Client: The target is a carrier domain-containing protein from Magnetococcaceae, possibly just one domain of it: MQQATIAAILAEAITELNRQLPAESRLQSQDSETILVGEGGVLDSLSLITLFVAVEEQLQEQLDLSLSLLDAMADEGNMAHFHTLGRLTQWLVEQA

The starting nanobody, numbered sequentially, is: EVQLVESGGGLVQAGGSLRLSCVASGISVRTSLLAWYRQPPGNERDWVATIQRKVLIYADSVKGRFTVSRDNAKNTLYLQMNSLEPEDTATYYCWDFRRKIWGQGTLVTVSS

Co-folded model of the target and the binder:
């Protein structure tokens, strides 16, 4: 249940982010191996902040989950969870 | 009610320095996700830097020249701008990402 909701939240946030980006800066895929952060990723820092804020808003509204993704990513040992869409999805399911 | 008020803008020579202030009320600068943006004349607002707790991120164009800091006792966010260039001429704004609130802006003019 929560996995499907979290996946939908991430998908909609990415779709909306892409509408705001020039075509060459957009995420080209939304599968579990899509890179969000780190080597091979296409999102710049502002795009990541924008995406994370949109996701945080929906996590709070739909799941009553209060979370700062920027703070969580900065915490020791957490960066790897943010590397791909699949890793972030799984990590969020564990936080709910 | 949340309010952001920028100040400290002015005319400065290229190579100079200037410090901007953003005084916040209704939120805490210690924990809020705040940003500096700037709008060059005739252009859209460009992101400059973002701060939340221990996370501090800069646009590539200002890395090494601009520094964000805050004074929690005064509930004030600062932007220290060094090695200013004419291309830094803009109205500078404070932004609260989550509440989507802008300050009024403060004009910085860098002359050659």
């Amino acid at each position: 249940m929560q996995q499907a909701t979290i996946a939908a939240i991430l998908a909609e946030a990415i779709t909306e982010l892409n509408r705001q980006l020039p075509a060459e800066s957009r995420l080209q895929s939304q599968d579990s191996e899509t890179i969000l952060v780190g080597e091979g990723g296409v999102l710049d820092s502002l795009s990541l902040i924008t995406l994370f804020v949109a996701v945080e808003e929906q996590l709070q509204e739909q799941l009553d989950l209060s979370l700062s993704l920027l703070d969580a990513m900065a915490d020791e040992g957490n960066m790897a969870h943010f590397h791909t869409l699949g890793r972030l999805t799984q990590w969020l399911v564990e936080q709910a | 009610e949340v309010q952001l008020v920028e100040s400290g803008g002015g005319l400065v020579q290229a190579g100079g320095s200037l410090r901007l202030s953003c005084v916040a009320s209704g939120i805490s600068v210690r924990t809020s996700l705040l940003a500096w943006y700037r709008q060059p004349p005739g252009n859209e607002r460009d992101w400059v830097a973002t701060i939340q707790r221990k996370v501090l991120i800069y646009a590539d164009s200002v890395k090494g020249r601009f520094t964000v800091s805050r004074d929690n006792a005064k509930n004030t966010l600062y932007l220290q701008m060094n090695s200013l260039e004419p291309e830094d001429t803009a109205t500078y704004y404070c932004w609260d990402f989550r509440r989507k609130i802008w300050g009024q802006g403060t004009l910085v003019t860098v002359s050659s």

Consultant: Every structure and every effect on binding here comes from computation, not experiment.

Client: In the binder's CDR2, T50 rests against the target's I49, and V55 against its L70. Does the T50G/V55G design gain or lose affinity?

Consultant: It loses predicted affinity, so the starting design remains the template, the best so far. Neither glycine keeps a steady contact, and the binder's Q52 loses its hydrogen bonds, though K54 and R98 pick up contacts. Stripping two side chains probably leaves hydrophobic target surface uncovered.

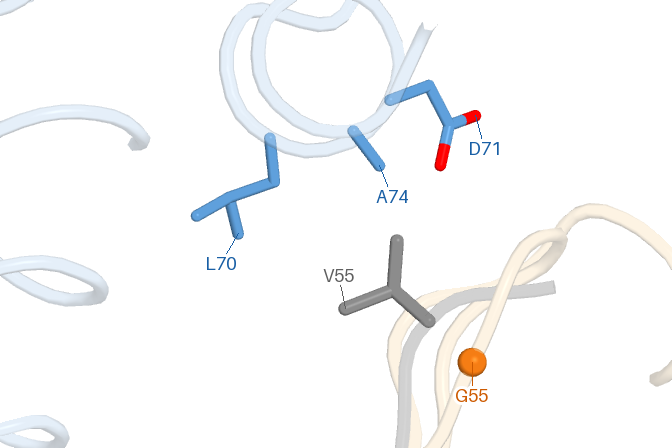
V55G near the target's L70, D71 and A74, with the old side chain gray, the new residue orange and the target blue. Dashes in these pictures mark polar contacts in a single prediction; some don't hold up in repeat predictions, and the text doesn't count them.

Client: The binder's Q52, also in CDR2, hydrogen-bonds to the target's S68 and D71 and lies against D71. Does Q52Y affect binding?

Consultant: It seems to: predicted binding weakens sharply, and no reliable pose emerges. A rigid aromatic ring probably cannot place its hydroxyl where glutamine's flexible amide makes those bonds.

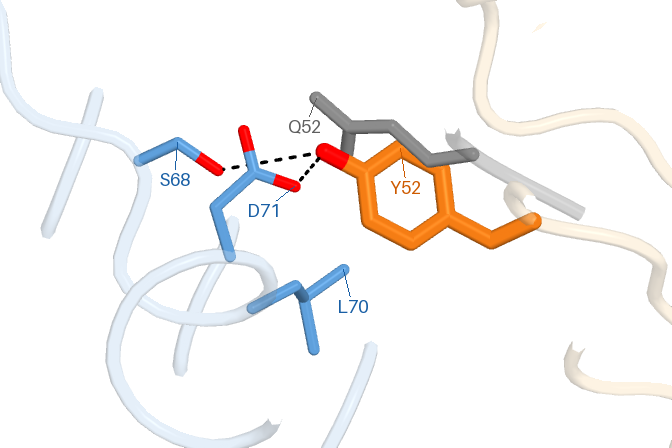
Q52Y with the target's S68, L70 and D71.

Client: How does Q52M, replacing that same amide, alter recognition?

Consultant: Predicted recognition worsens greatly, again without a trustworthy pose. Methionine is similar in length and flexibility but cannot donate hydrogen bonds, which suggests that the polar tip matters.

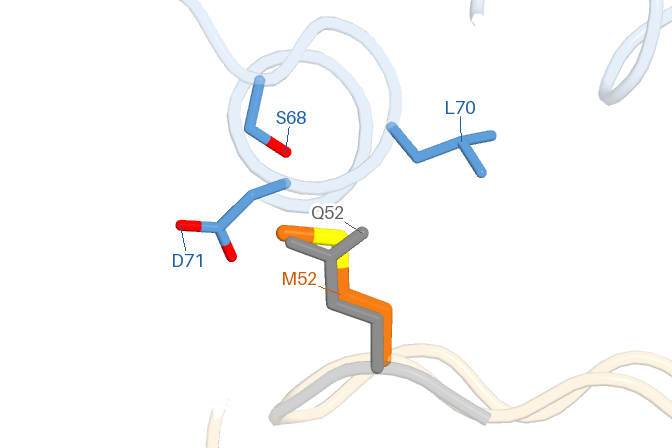
Q52M beside the target's S68, L70 and D71.

Client: Back to the binder's V55, which touches the target's L70. Does V55K gain or lose affinity?

Consultant: It loses a great deal of predicted affinity, and the binding arrangement is uncertain. A long, charged lysine may be a poor neighbor for the hydrophobic L70.

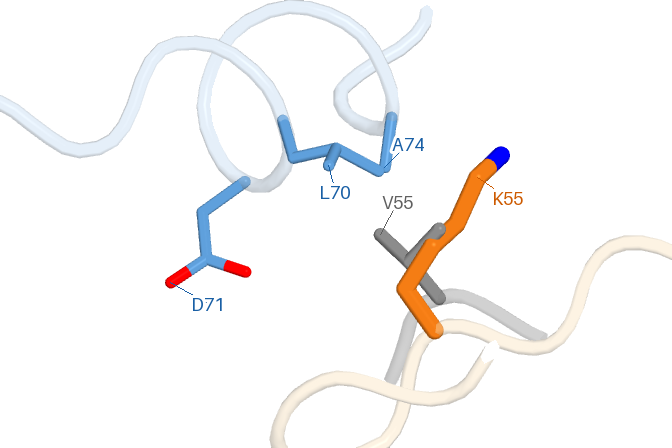
V55K with the target's L70, D71 and A74.

Client: I57, in CDR2, sits against I49 on a target helix. Tell me whether I57M affects binding.

Consultant: It seems to: modelled binding improves, and this design becomes the template. M57 keeps I49 and also reaches the target's S45, while the binder's K54 gains contact with A74. The longer, unbranched side chain probably follows the helix surface better while staying hydrophobic.

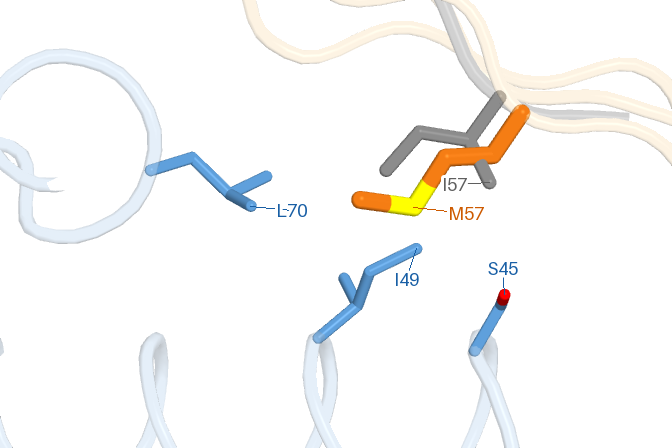
I57M with the target's S45, I49 and L70.

Client: The template's Q52 still hydrogen-bonds to the target's S68 and D71. How does Q52L alter recognition?

Consultant: Recognition worsens in the prediction. Leucine lies against the target's L70 and D71 but makes neither hydrogen bond. The added hydrophobic contact apparently does not repay the loss of polar pairing.

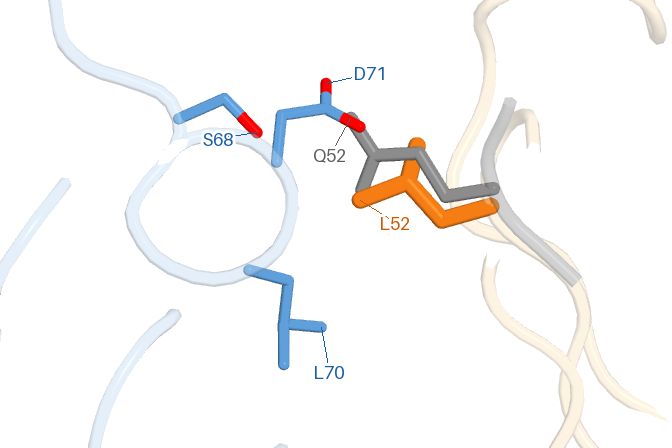
Q52L among the target's S68, L70 and D71.

Client: F97, in CDR3, covers the target's L46 and I49. With the same edit at 52, does Q52L/F97L gain or lose affinity?

Consultant: It loses predicted affinity heavily, with no dependable pose. That is a larger drop than with Q52L alone, so F97L appears to add harm, at least in this pairing. Leucine probably covers less of the hydrophobic patch than the ring does.

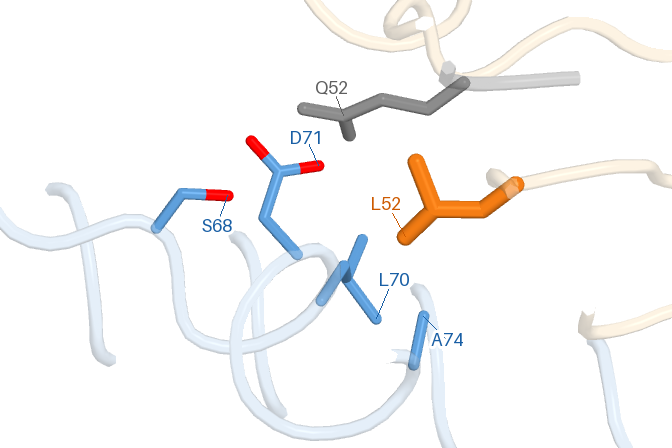
The Q52L edit of this pair, with the target's S68, L70, D71 and A74.

Client: R30, in CDR1, has no lasting contact with the target. Does R30S affect binding?

Consultant: It doesn't appear to: predicted binding is about the same, and the template is kept. Serine makes no steady contact either. The binder's K54 loses its contact with A74 and its salt bridge to D75, hinting that these are dispensable.

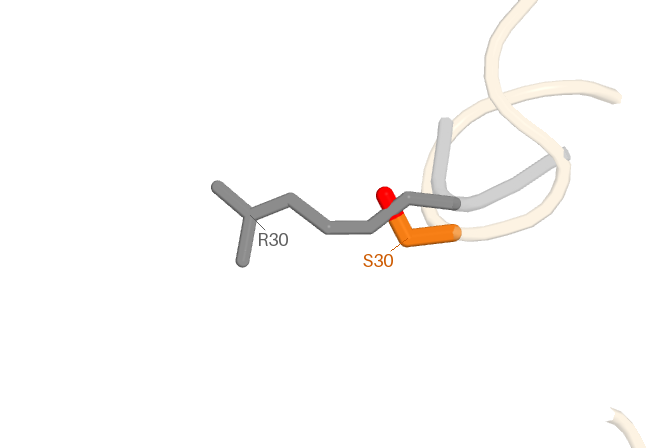
R30S, with no target residue close enough to be drawn.

Client: L33, in CDR1, touches the target's L70. R98, in CDR3, forms a salt bridge with its E56 and a hydrogen bond with S68. How does L33R/R98Q alter recognition?

Consultant: Computed recognition is far poorer, and no convincing pose appears. The pair puts a charge beside a hydrophobic residue and removes a salt bridge. Either could be responsible.

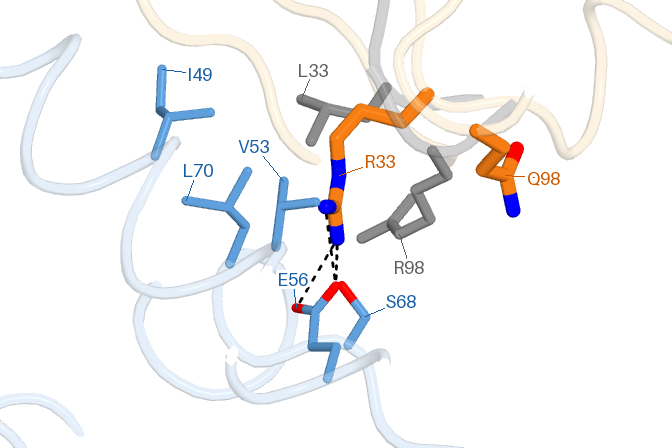
L33R/R98Q with the target's I49, V53, E56, S68 and L70.

Client: L33D/F97N replaces the binder's leucine at L70 and its ring over L46 and I49. Does that design gain or lose affinity?

Consultant: It loses much of its predicted affinity and cannot be placed with confidence. Both edits bring polar groups to hydrophobic surface, where shedding water is probably costly, though their effects cannot be separated.

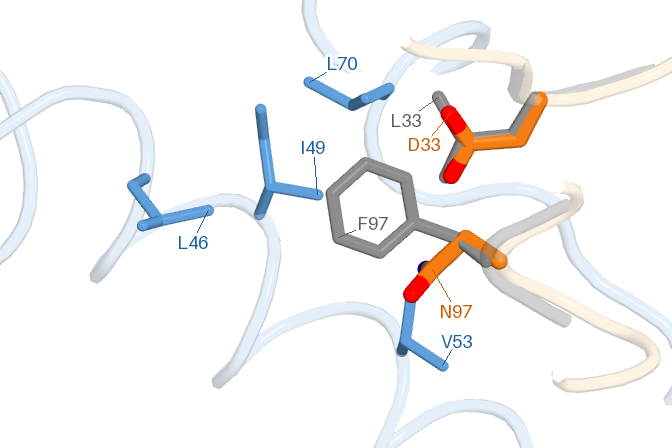
L33D/F97N laid onto the template's pose, with the target's L46, I49, V53 and L70.

Client: The template's T50 meets the target's I49, while V55 only grazes L70 and A74. Does T50H/V55H affect binding?

Consultant: It seems to: computed binding is much weaker, with no reliable pose. Two bulky, polar rings may crowd a space that suits small side chains, but neither can be blamed individually.

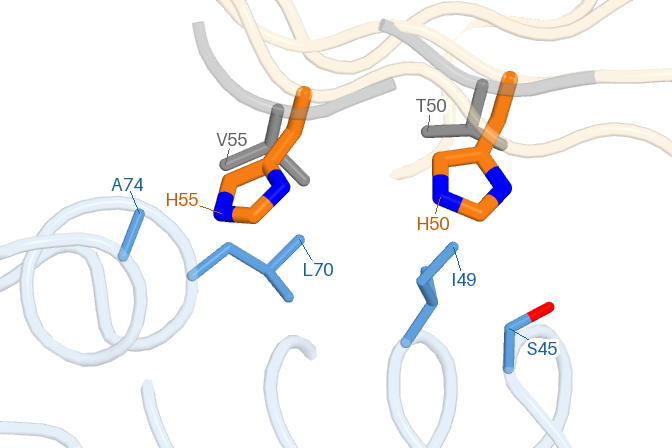
T50H/V55H with the target's S45, I49, L70 and A74.

Client: R53, in CDR2, lies against the target's D71 and forms a salt bridge with it. R98 pairs with E56 and S68. How does R53N/R98Y alter recognition?

Consultant: Predicted recognition improves, making this the template. N53 still touches D71, now with a hydrogen bond. Y98 hydrogen-bonds to E56 and rests on the target's V53, which the binder's F97 also reaches. Meanwhile, Q52 loses its bond to D71, and K54 its contacts with A74 and D75. Wider hydrophobic coverage with polar partners retained may explain the gain, but neither edit is tested alone.

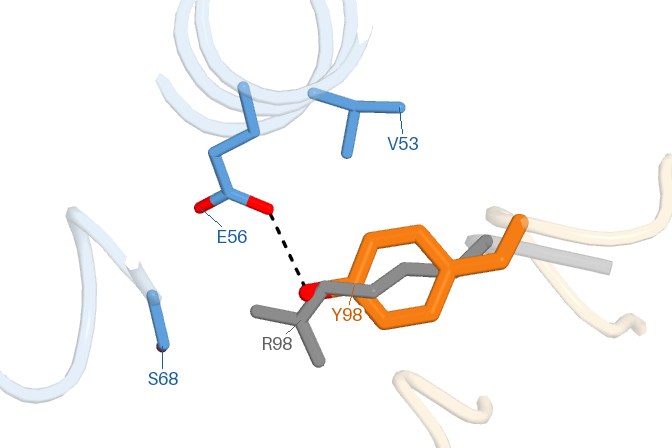
The R98Y edit of this pair, with the target's V53, E56 and S68.

Client: Now N53 touches and hydrogen-bonds to the target's D71. Does N53P gain or lose affinity?

Consultant: It loses affinity in the prediction. Proline still touches D71 but has no hydrogen to donate. The binder's K54 gains a backbone hydrogen bond and packing with D71, plus the D75 salt bridge, yet these evidently fall short. The missing donor or a stiffened loop may be the cost.

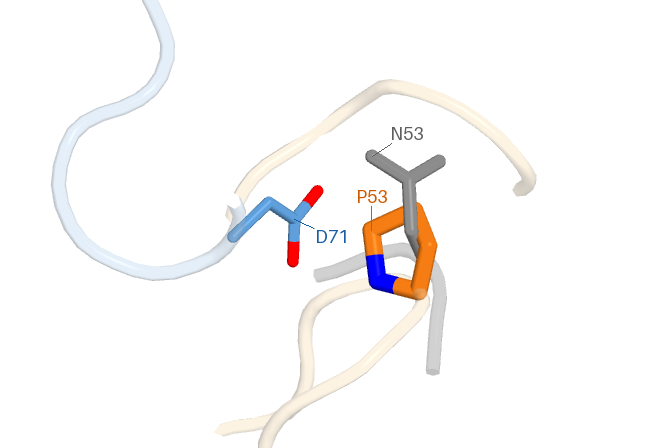
N53P beside the target's D71.

Client: In this template, L33 only brushes the target's I49, V53 and L70. Does L33V affect binding?

Consultant: It seems to: predicted binding weakens greatly. Valine settles against V53, and the binder's Q52 shifts from S68 and D71 toward E56 and L70. Leucine may help position its neighbors, although the contacts do not fully explain so large a drop.

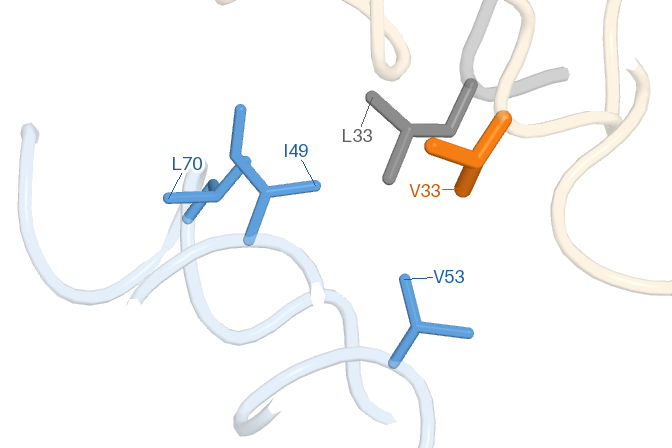
L33V with the target's I49, V53 and L70.

Client: How does L33P, replacing that same lightly touching leucine, alter recognition?

Consultant: Modelled recognition worsens severely, without a credible pose. Proline shortens the side chain and may distort the backbone. Together with valine, it suggests that being hydrophobic is not enough here, and that leucine's shape matters.

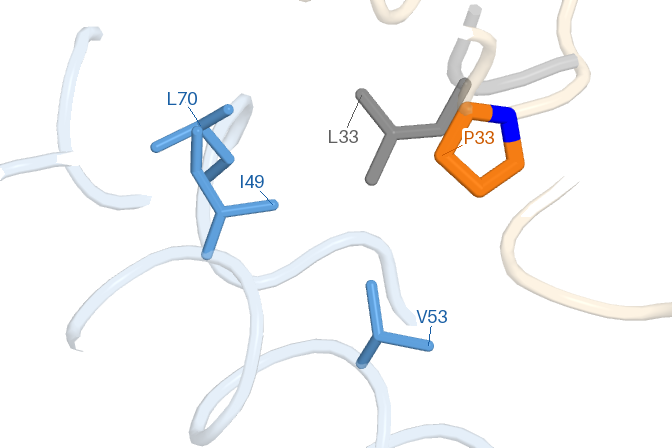
L33P near the target's I49, V53 and L70.

Client: The template's Q52 now hydrogen-bonds only to the target's S68, while lying against D71. Does Q52R gain or lose affinity?

Consultant: It gains predicted affinity and becomes the template. R52 gives up the S68 bond but lies along L70 and D71 and forms a salt bridge with D71, while the binder's N53 loses its packing there. Arginine probably suits both neighbors, with a hydrocarbon stem for the leucine and a positive tip for the aspartate.

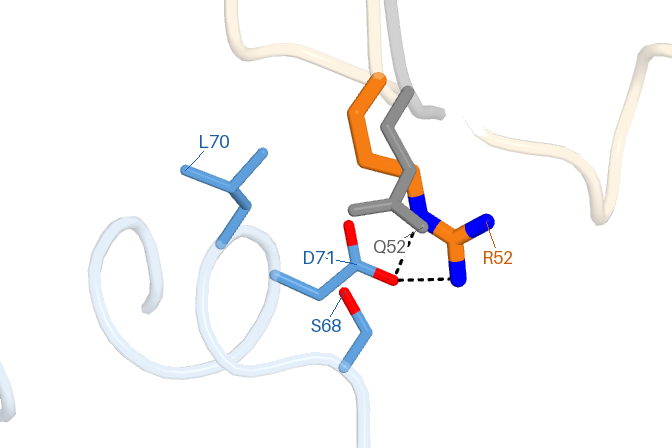
Q52R with the target's S68, L70 and D71.

Client: With R52 against L70 and paired with D71, does R52L affect binding?

Consultant: It seems to: predicted binding falls steeply, and no pose is dependable. Leucine cannot form the salt bridge, reinforcing the inference that this position needs a polar partner for the target.

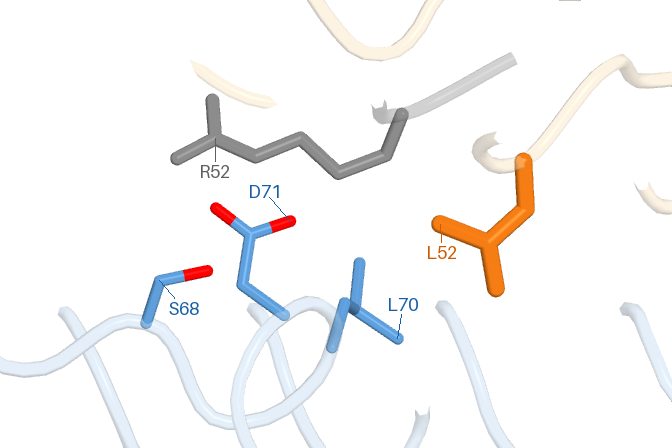
R52L beside the target's S68, L70 and D71.

Client: Which design is best overall?

Consultant: The one carrying Q52R/R53N/I57M/R98Y: EVQLVESGGGLVQAGGSLRLSCVASGISVRTSLLAWYRQPPGNERDWVATIRNKVLMYADSVKGRFTVSRDNAKNTLYLQMNSLEPEDTATYYCWDFYRKIWGQGTLVTVSS

It is predicted to bind far better than the starting design, with moderate confidence in the modelled interface.

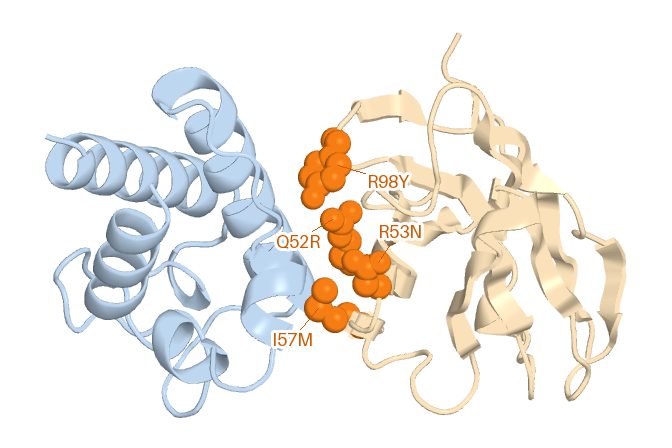
The whole final complex, with the target pale blue, the binder pale orange and the side chains that differ from the start as orange spheres.

Client: What does this target want from a binder?

Consultant: The predictions favor hydrophobic coverage of the target's L46, I49, V53 and L70. The binder supplies it through L33, W47, T50, M57, F97 and Y98, with leucine preferred at 33, flexible methionine at 57 and, on less direct evidence, an aromatic ring at 97.

They also favor polar partners for the nearby acidic residues: arginine at 52 and a hydrogen-bond donor at 53 for D71, and tyrosine at 98 for E56. The binder's K100 pairs with E57 but is untested, while the K54 bridge to D75 looks less important.

The predictions argue against hydrophobic or aromatic replacements at 52, proline at 33 or 53, valine at 33 and lysine at 55. Paired edits also warn against glycines or histidines at 50 and 55, and against bringing charged or polar side chains onto the hydrophobic patch from 33 and 97.